# Design review: a minibinder for an IS110-family transposase

The starting design is a 75-residue minibinder with two helices joined by a loop. It sits along the N-terminal helix of its target, an Actinomycetes transposase IS116/IS110/IS902 C-terminal domain-containing protein, whose sequence here may cover just one domain.

Target: MVAALAEEVLALSAKIDEVSQLIETRFQDHELADVIGSLPGMGPLTGAEFLAATGGDMSVFGSADRLAGFAGLAPVPRDSGRVSGNLHRPQRYHRRLQRAFYLAAFSSLRVSAESRRFYDRKRAEGKTHSQALLALARRRVNVLWALIRDRRHYRPPSSTSTAA

Starting design: MKKKIEQLKAIKKALKILKKRVLYFEVIFPYFPPDPEEFREMREKFNGLLSEINYLLEVVDEEIEEAEKEMKKEQ

Modelled complex:
């Protein structure tokens, strides 16, 4: 029985890997895949989640701040003044998109010196691990917005790290 | 018997991980720009995978329960 169950798990794993490969292929076929994937820490699945959540159409959002709000990454507005209908409920956000930005920010720490410096600065300011990552994720929304708007690939800052 | 229970619990953990993967893919796939027929076919595939995983979780739970009863008899 145990051996038969283990074989079923392996067969399921193989089927699920095939679905993962299909999603990755569909992501790579998208015109923005290279731009999105150029941002350190963005992989095929987090990039696919971004496209699924946004449709790839930045004009729908109008600004990086509105995209960040949709992802639940915007800070509380300093002065909204007036409450309108549906957009002033801060708990209404796309949870999967927030998670995708959070995971991409986390992944960027090992491959981006800029991400690591920003994270370390937030920790030194007294932010928790999660707070520092959410702040990093919010910053990266602005970066991704600009890359997509301009159809440009990410470039690390010009500072060259010298190993000494 | 104790080793069998540990193996069954490891299988259960693996099935739970697979279930989380399918649920994650099921959530993100509908928002790709696929054609409607491809979307329907993939949704049927996800439902089939979830059904198989849930069935195996039930089988594993029953096997753990039976093995635990046998271990109680052995003290």
């Amino acid at each position: 029985m145990v051996a038969a169950l283990a074989e079923e798990v392996l067969a399921l794993s193989a089927k699920i890997d095939e679905v993962s490969q299909l999603i990755e292929t569909r992501f790579q076929d998208h015109e923005l895949a290279d731009v999105i994937g150029s941002l350190p820490g963005m992989g095929p699945l987090t990039g696919a989640e971004f496209l699924a959540a946004t449709g790839g159409d930045m004009s729908v959002f109008g600004s990086a701040d509105r995209l960040a709000g949709f992802a639940g990454l915007a800070p509380v507005p300093r002065d909204s003044g007036r409450v309108s209908g549906n957009l002033h409920r801060p708990q209404r956000y796309h949870r999967r998109l927030q998670r995708a930005f959070y995971l991409a920010a986390f992944s960027s720490l090992r491959v981006s010196a800029e991400s690591r410096r920003f994270y370390d600065r937030k920790r030194a300011e007294g932010k928790t691990h999660s707070q520092a990552l959410l702040a990093l994720a919010r910053r990266r929304v602005n970066v991704l917005w600009a890359l997509i708007r301009d159809r440009r690939h990410y470039r690390p800052p010009s500072s060259t790290s010298t190993a000494a | 018997m104790k080793k069998k229970i540990e193996q069954l619990k490891a299988i259960k953990k693996a099935l739970k991980i697979l279930k989380k993967r399918v649920l994650y893919f099921e959530v993100i796939f509908p928002y790709f720009p696929p054609d409607p027929e491809e979307f329907r076919e993939m949704r049927e595939k996800f439902n089939g995978l979830l059904s198989e995983i849930n069935y195996l979780l039930e089988v594993v739970d029953e096997e753990i329960e039976e093995a635990e009863k046998e271990m109680k008899k052995e003290q």

The binder's first helix lays I11, L15, L18, V22 and F25 along a largely hydrophobic stripe running from target V2 to I23. Its loop reaches target F27, A48 and A52, and its second helix returns past target V19, K15, L12, E8 and L5. All structures and binding outcomes are computed estimates, untested by experiment.

## 1. R21N, P34Q, V60A

In simulations of the complex, the R21N, P34Q, V60A candidate is predicted to bind about as favorably as the start, which remains the incumbent. Binder N21 gives up a salt bridge to target D17, and loop residue Q34 only grazes target R26. Binder A60 hardly reaches target L5, but neighboring V59 takes up that contact, perhaps compensating.

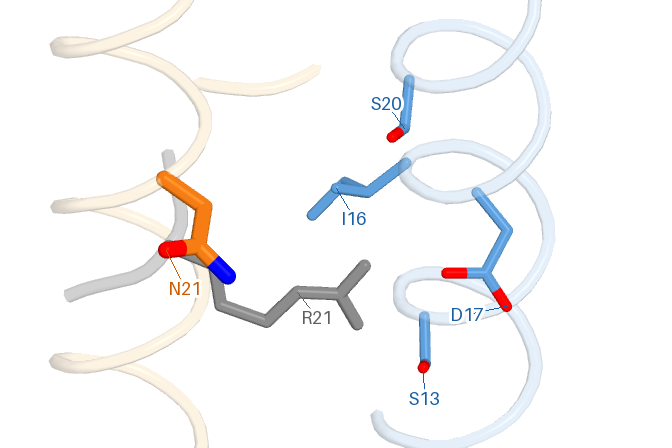
R21N, with the old side chain gray and the new orange, beside target S13, I16, D17 and S20 in blue. These views use one predicted model apiece and draw its polar contacts as dashes; the text follows the consensus of the predictions, so the two can differ.

## 2. A14F, V22W, E63Y

Against the incumbent, A14F with V22W and E63Y is predicted to roughly tie on binding. Binder F14 reaches target V9 and S13, W22 trades target I16 for V19, and Y63 adds target L5 to its contact with M1. The extra aromatic surface brings no net benefit, and the incumbent stays.

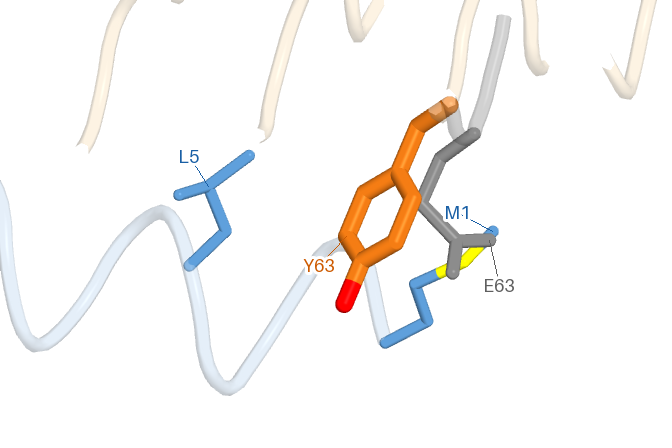
E63Y beside target M1 and L5.

## 3. F25Y, K45M

F25Y together with K45M seems to help predicted binding. Binder Y25 keeps the ring's contacts with target I16, V19, S20, I23 and L45 and adds a hydrogen bond to S20, a polar spot in an otherwise greasy patch. On the second helix, M45 meets target V19 as lysine does, but without a charge. Either change could be responsible, and both enter the new incumbent.

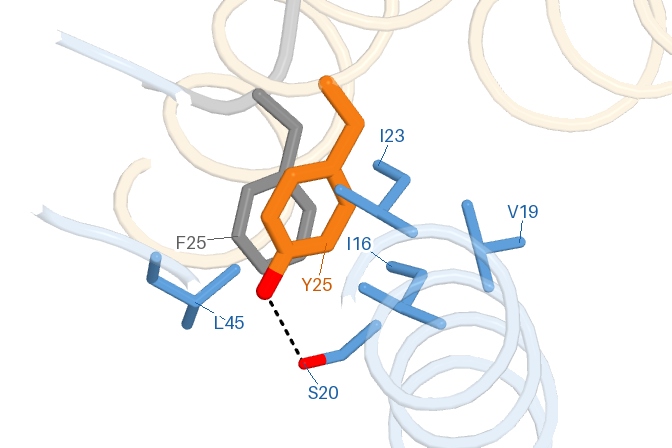
F25Y among target I16, V19, S20, I23 and L45.

## 4. K12R, V59K

As I read the models, K12R with V59K is a non-event for predicted binding. Binder position 12 has no lasting target contact with either side chain, and K59 loses only valine's glancing touch on target L5. Such peripheral changes plausibly matter little here, and the incumbent stands.

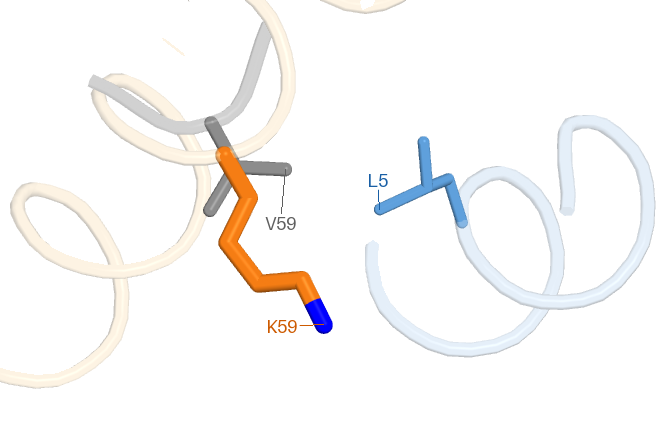
V59K near target L5.

## 5. I28Q, M45Q

I28Q with M45Q is expected to leave the binder less able to bind the target. Binder Q28 exchanges nonpolar contact with target I23 and A52 for a hydrogen bond to E49, while Q45 scarcely reaches target V19. The new bond apparently cannot repay the lost hydrophobic packing. Neither change is kept.

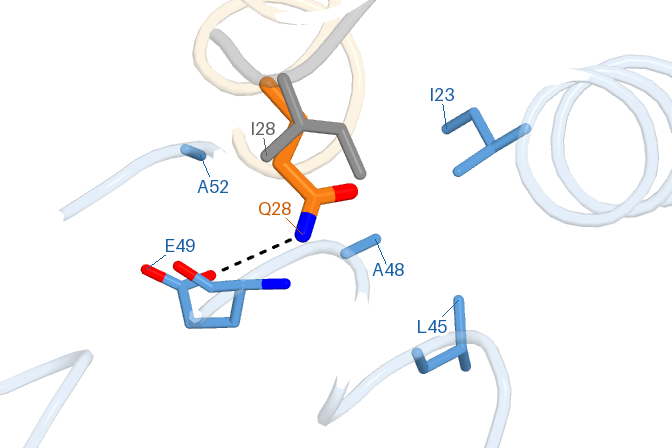
I28Q among target I23, L45, A48, E49 and A52.

## 6. Y24N, F32W, E38T

The Y24N, F32W, E38T candidate is modeled to bind more favorably than the incumbent, and replaces it. Binder N24 hydrogen-bonds to target R96 instead of L45 and E49. Binder T38 surrenders a salt bridge to target R26, but W32 forms backbone-mediated hydrogen bonds with that arginine, and binder F29 settles against target L22, I23 and R26. A better-seated loop may explain the gain, though no single change is isolated.

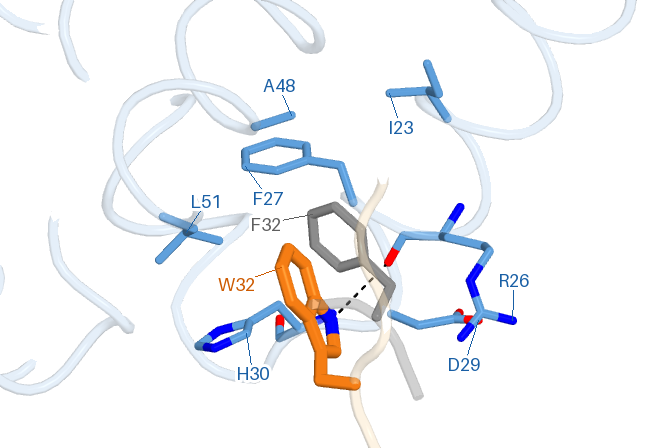
F32W beside target R26, F27, H30, A48 and L51.

## 7. V27K, P30M, W32F

Against the incumbent, V27K with P30M and W32F likely loses on computed binding. Binder K27 puts a positive charge near target R96. In the loop, M30 loses proline's contacts with target I23 and R26, and neither M30 nor F32 retains a hydrogen bond to that arginine. Repulsion and a loosened loop are both plausible causes, and the changes are dropped.

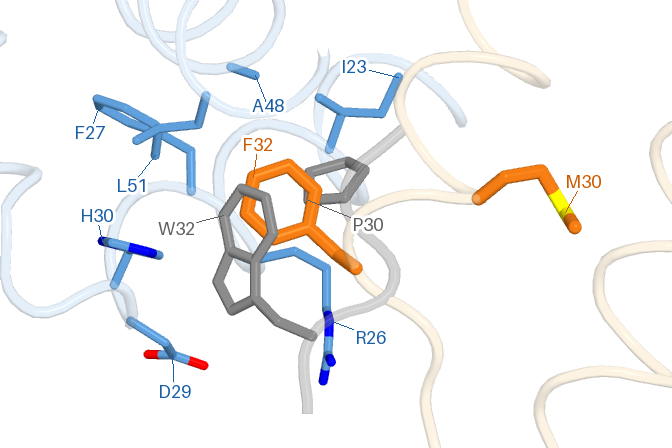
W32F and P30M near target I23, R26, F27 and H30.

## 8. L18F, R21Y, Y25F

L18F, R21Y and Y25F together seem to hurt predicted binding badly. In the incumbent, all three binder positions touch target I16, and R21 also pairs with target D17. The candidate has no reliable modeled placement, so contacts cannot explain the loss. The incumbent stays.

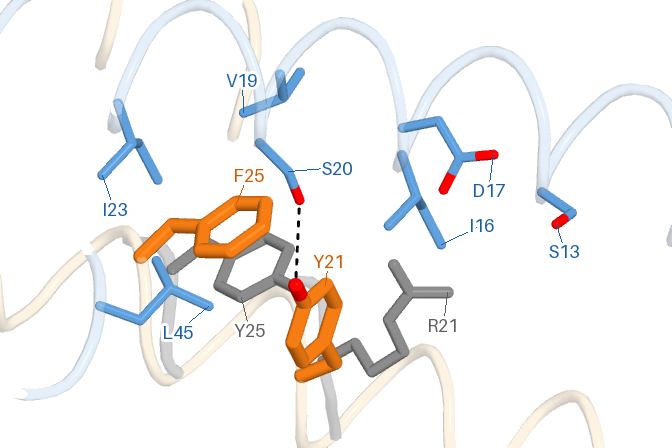
Y25F and R21Y with target I16, D17, S20 and I23.

## 9. L18F, Y25N, V60A

The way I see the prediction, L18F with Y25N and V60A is a large loss for binding. Binder F18 adds target V9, but N25 retains only target I23 from the tyrosine's broad patch, and A60 largely releases target L5. Removing the ring at binder position 25 is a likely cost, although the other changes may contribute. None is kept.

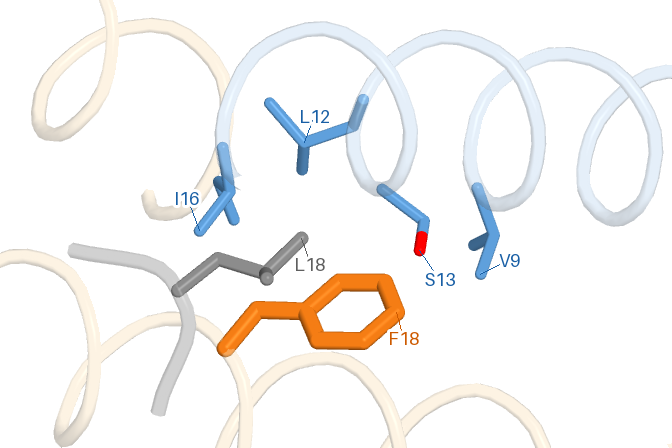
L18F against target V9, L12, S13 and I16.

## 10. R21Q, N24E, E52R

R21Q, N24E and E52R are expected to leave the binder about as able to bind as before. Binder Q21 loses the salt bridge to target D17, while E24 swaps a hydrogen bond to target R96 for a bridge to R99. Binder R52 pairs with target E8 instead of K15 and still touches L12. These exchanges may cancel out, and the incumbent remains.

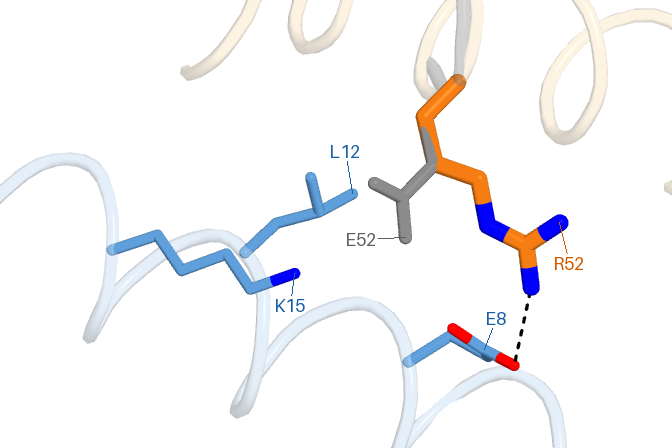
E52R beside target E8, L12 and K15.

## 11. R21L, Y31F, W32F

The R21L, Y31F, W32F candidate is predicted to bind less favorably than the incumbent. Binder L21 keeps target I16 but cannot pair with D17. Binder F31 gains target A52, yet F32 lacks tryptophan's hydrogen bonds to target R26, and binder F29 leaves target L22 and R26. These losses may outweigh the added nonpolar contact, and the candidate is set aside.

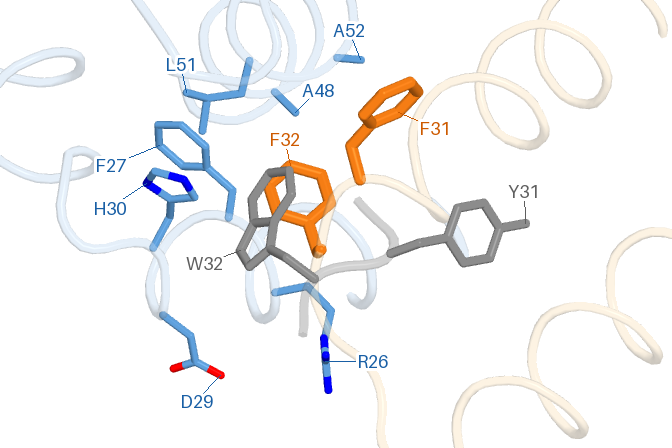
W32F and Y31F near target R26, F27, L51 and A52.

## 12. L18F, Y25E, L49V

Against the incumbent, L18F with Y25E and L49V is predicted to lose heavily on binding. Binder E25 hydrogen-bonds to target S20 but abandons I16 and V19, bringing a charge to a mostly nonpolar patch. Binder F18 again adds target V9, and V49 shifts from target K15 to I16. A hydrogen bond seems a poor substitute for the ring, though the effects are entangled. Nothing carries forward.

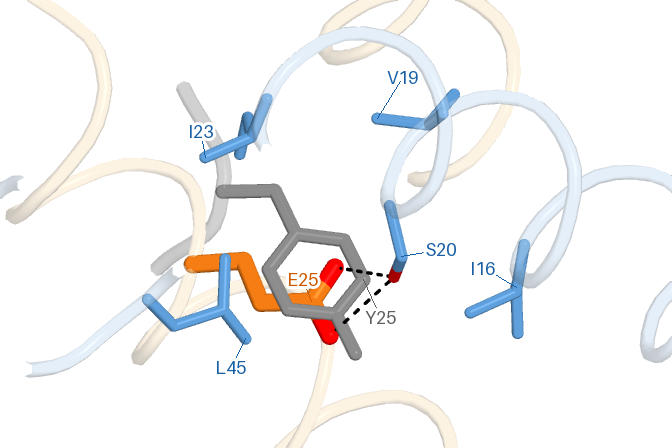
Y25E among target I16, V19, S20, I23 and L45.

## 13. K4E, N24Q, F46Y

K4E, N24Q and F46Y appear to hurt modeled binding severely. Binder position 4 only brushes target V2 either way. Binder Q24 loses the hydrogen bond to target R96, and Y46 loses hold of target V19, perhaps because its hydroxyl suits that nonpolar spot poorly. The binder's F29 and P30 also shed contacts. The incumbent stands.

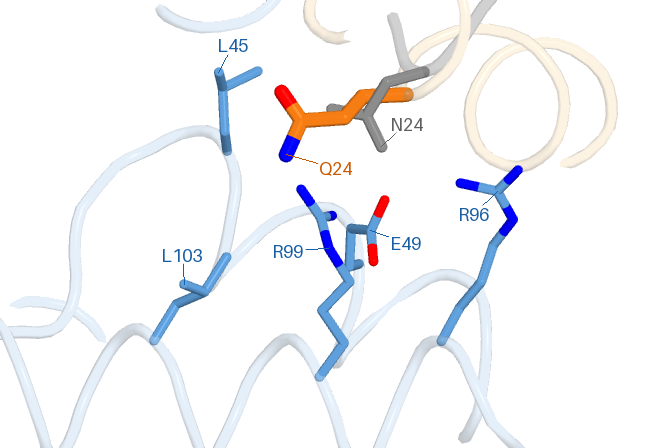
N24Q near target L45, E49, R96 and R99.

## 14. Y25F, T38Y, F46R

I read Y25F with T38Y and F46R as a large predicted loss for binding. Binder F25 loses target S20 and L45, and Y38 leans on target R26 while binder F29 leaves it. Binder R46, like tyrosine at that position, fails to hold target V19, which suggests a preference for a nonpolar side chain there. The changes are discarded.

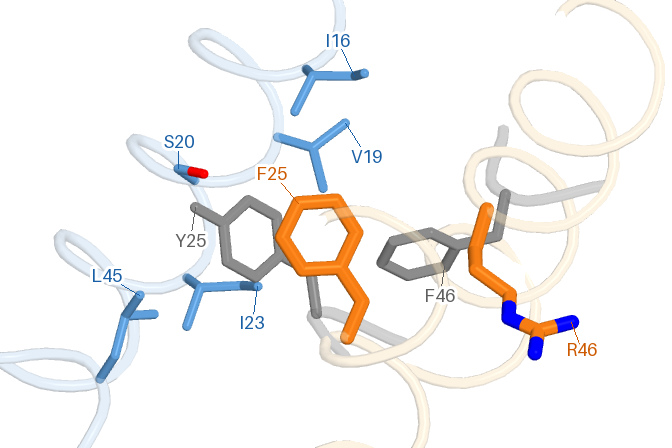
Y25F and F46R with target I16, V19, S20, I23 and L45.

## 15. L18H, M42I, L49F

L18H, M42I and L49F are expected to leave the binder far less able to bind. In the incumbent, L18 covers target L12, S13 and I16, M42 meets target L22, and L49 lies against target K15. Histidine is more polar and the other replacements differ in shape, but the candidate's placement is too uncertain to reveal a cause. The incumbent stays.

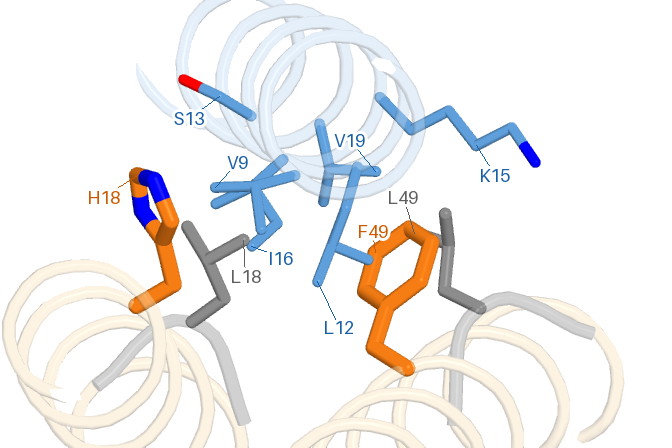
L49F and L18H with target L12, S13, K15 and I16.

## 16. L18M, N24Y, V59K

In the modeled complex, the L18M, N24Y, V59K candidate binds more favorably than the incumbent, and takes its place. Binder M18 keeps leucine's contacts and adds target V9, as phenylalanine does, but its flexible chain may fit more easily. The restored Y24 hydrogen-bonds to target E49 instead of R96. Binder K59 now lies along target L5 and forms a salt bridge with E8, contacts it lacks in candidate 4. Credit belongs to the combination.

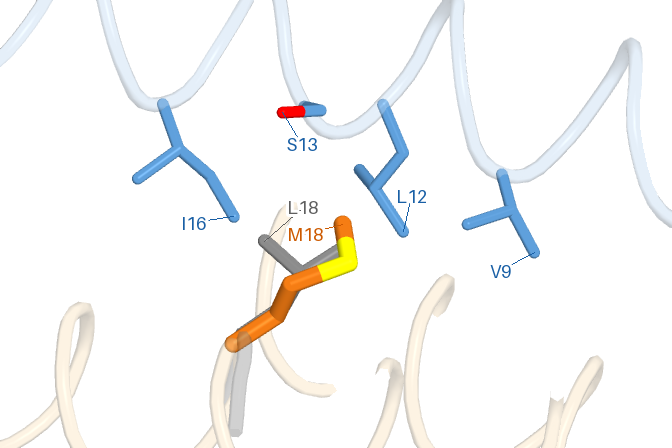
L18M against target V9, L12, S13 and I16.

## 17. F29Y, Y31F

Against the incumbent, F29Y with Y31F likely loses on predicted binding. Binder Y29 keeps target L22, I23 and R26, while F31 goes from grazing target R26 to contacting F27, A48, L51 and A52. The contacts do not explain the decline, and neither change is kept.

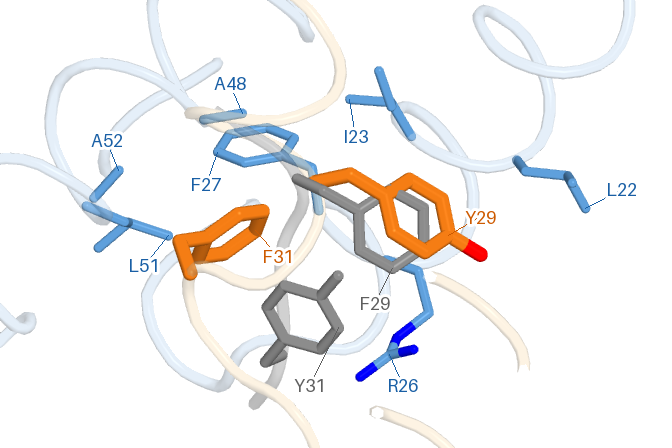
F29Y and Y31F near target L22, I23, R26, F27 and A52.

## 18. L49K, E52Q, L56F

L49K, E52Q and L56F seem to hurt computed binding greatly. In the incumbent, these second-helix positions cover target K15, L12 and E8. Binder K49 could repel target K15 just as Q52 removes the salt bridge to it, but without a dependable model of this complex that remains conjecture. The incumbent holds.

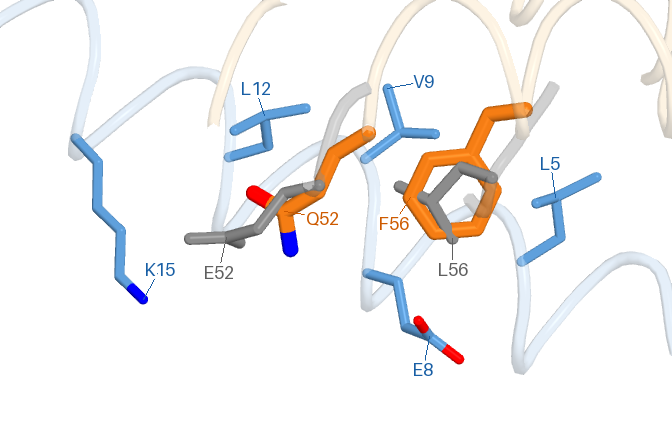
L56F and E52Q with target E8, L12 and K15.

## The best design and what the target favors

Candidate 16 is the best overall, with a confidently modeled interface and far better predicted binding than the start. It carries L18M, F25Y, F32W, E38T, K45M and V59K, with position 24 back to tyrosine.

Final design: MKKKIEQLKAIKKALKIMKKRVLYYEVIFPYWPPDPETFREMREMFNGLLSEINYLLEKVDEEIEEAEKEMKKEQ

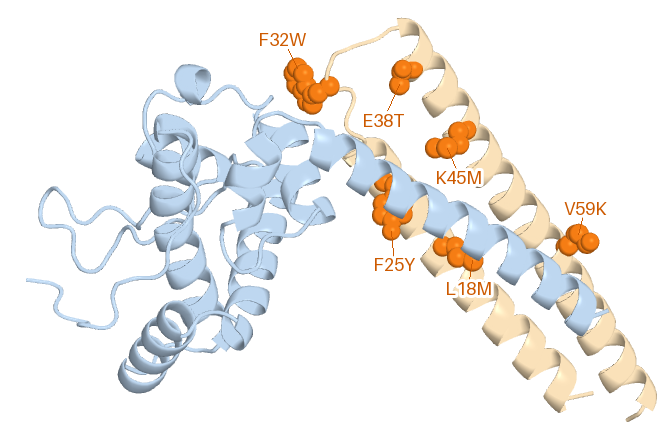
The final complex, with the target pale blue, the binder pale orange and side chains that differ from the start as orange spheres.

The predictions favor hydrophobic cover along the target's N-terminal helix, though grouped changes make each positional preference an inference. At the center, they favor methionine or leucine at binder position 18, against target L12 and I16, and an aromatic ring, preferably tyrosine, at binder position 25. That tyrosine's hydrogen bond to target S20 comes and goes, so broad packing looks like its steadier contribution. Target V19 appears best served by nonpolar partners, binder M45 and F46.

In the binder's loop, the predictions favor F29, P30, Y31 and W32 together. In the final model F29 and P30 hold target I23 and R26, while W32 rests on target H30. Along the edges, binder R21, E52 and K59 pair with target D17, K15 and E8, and binder Y24 bonds to target E49. These polar contacts look more negotiable, since several candidates alter them and still tie.

The predictions disfavor combinations that put phenylalanine or histidine at binder position 18, remove the ring at 25, add polarity at 28, 45 or 46, or replace leucine at 49. Positive charges beside target K15 or R96 also appear in losing candidates, and extra contact alone is no assurance of better predicted binding.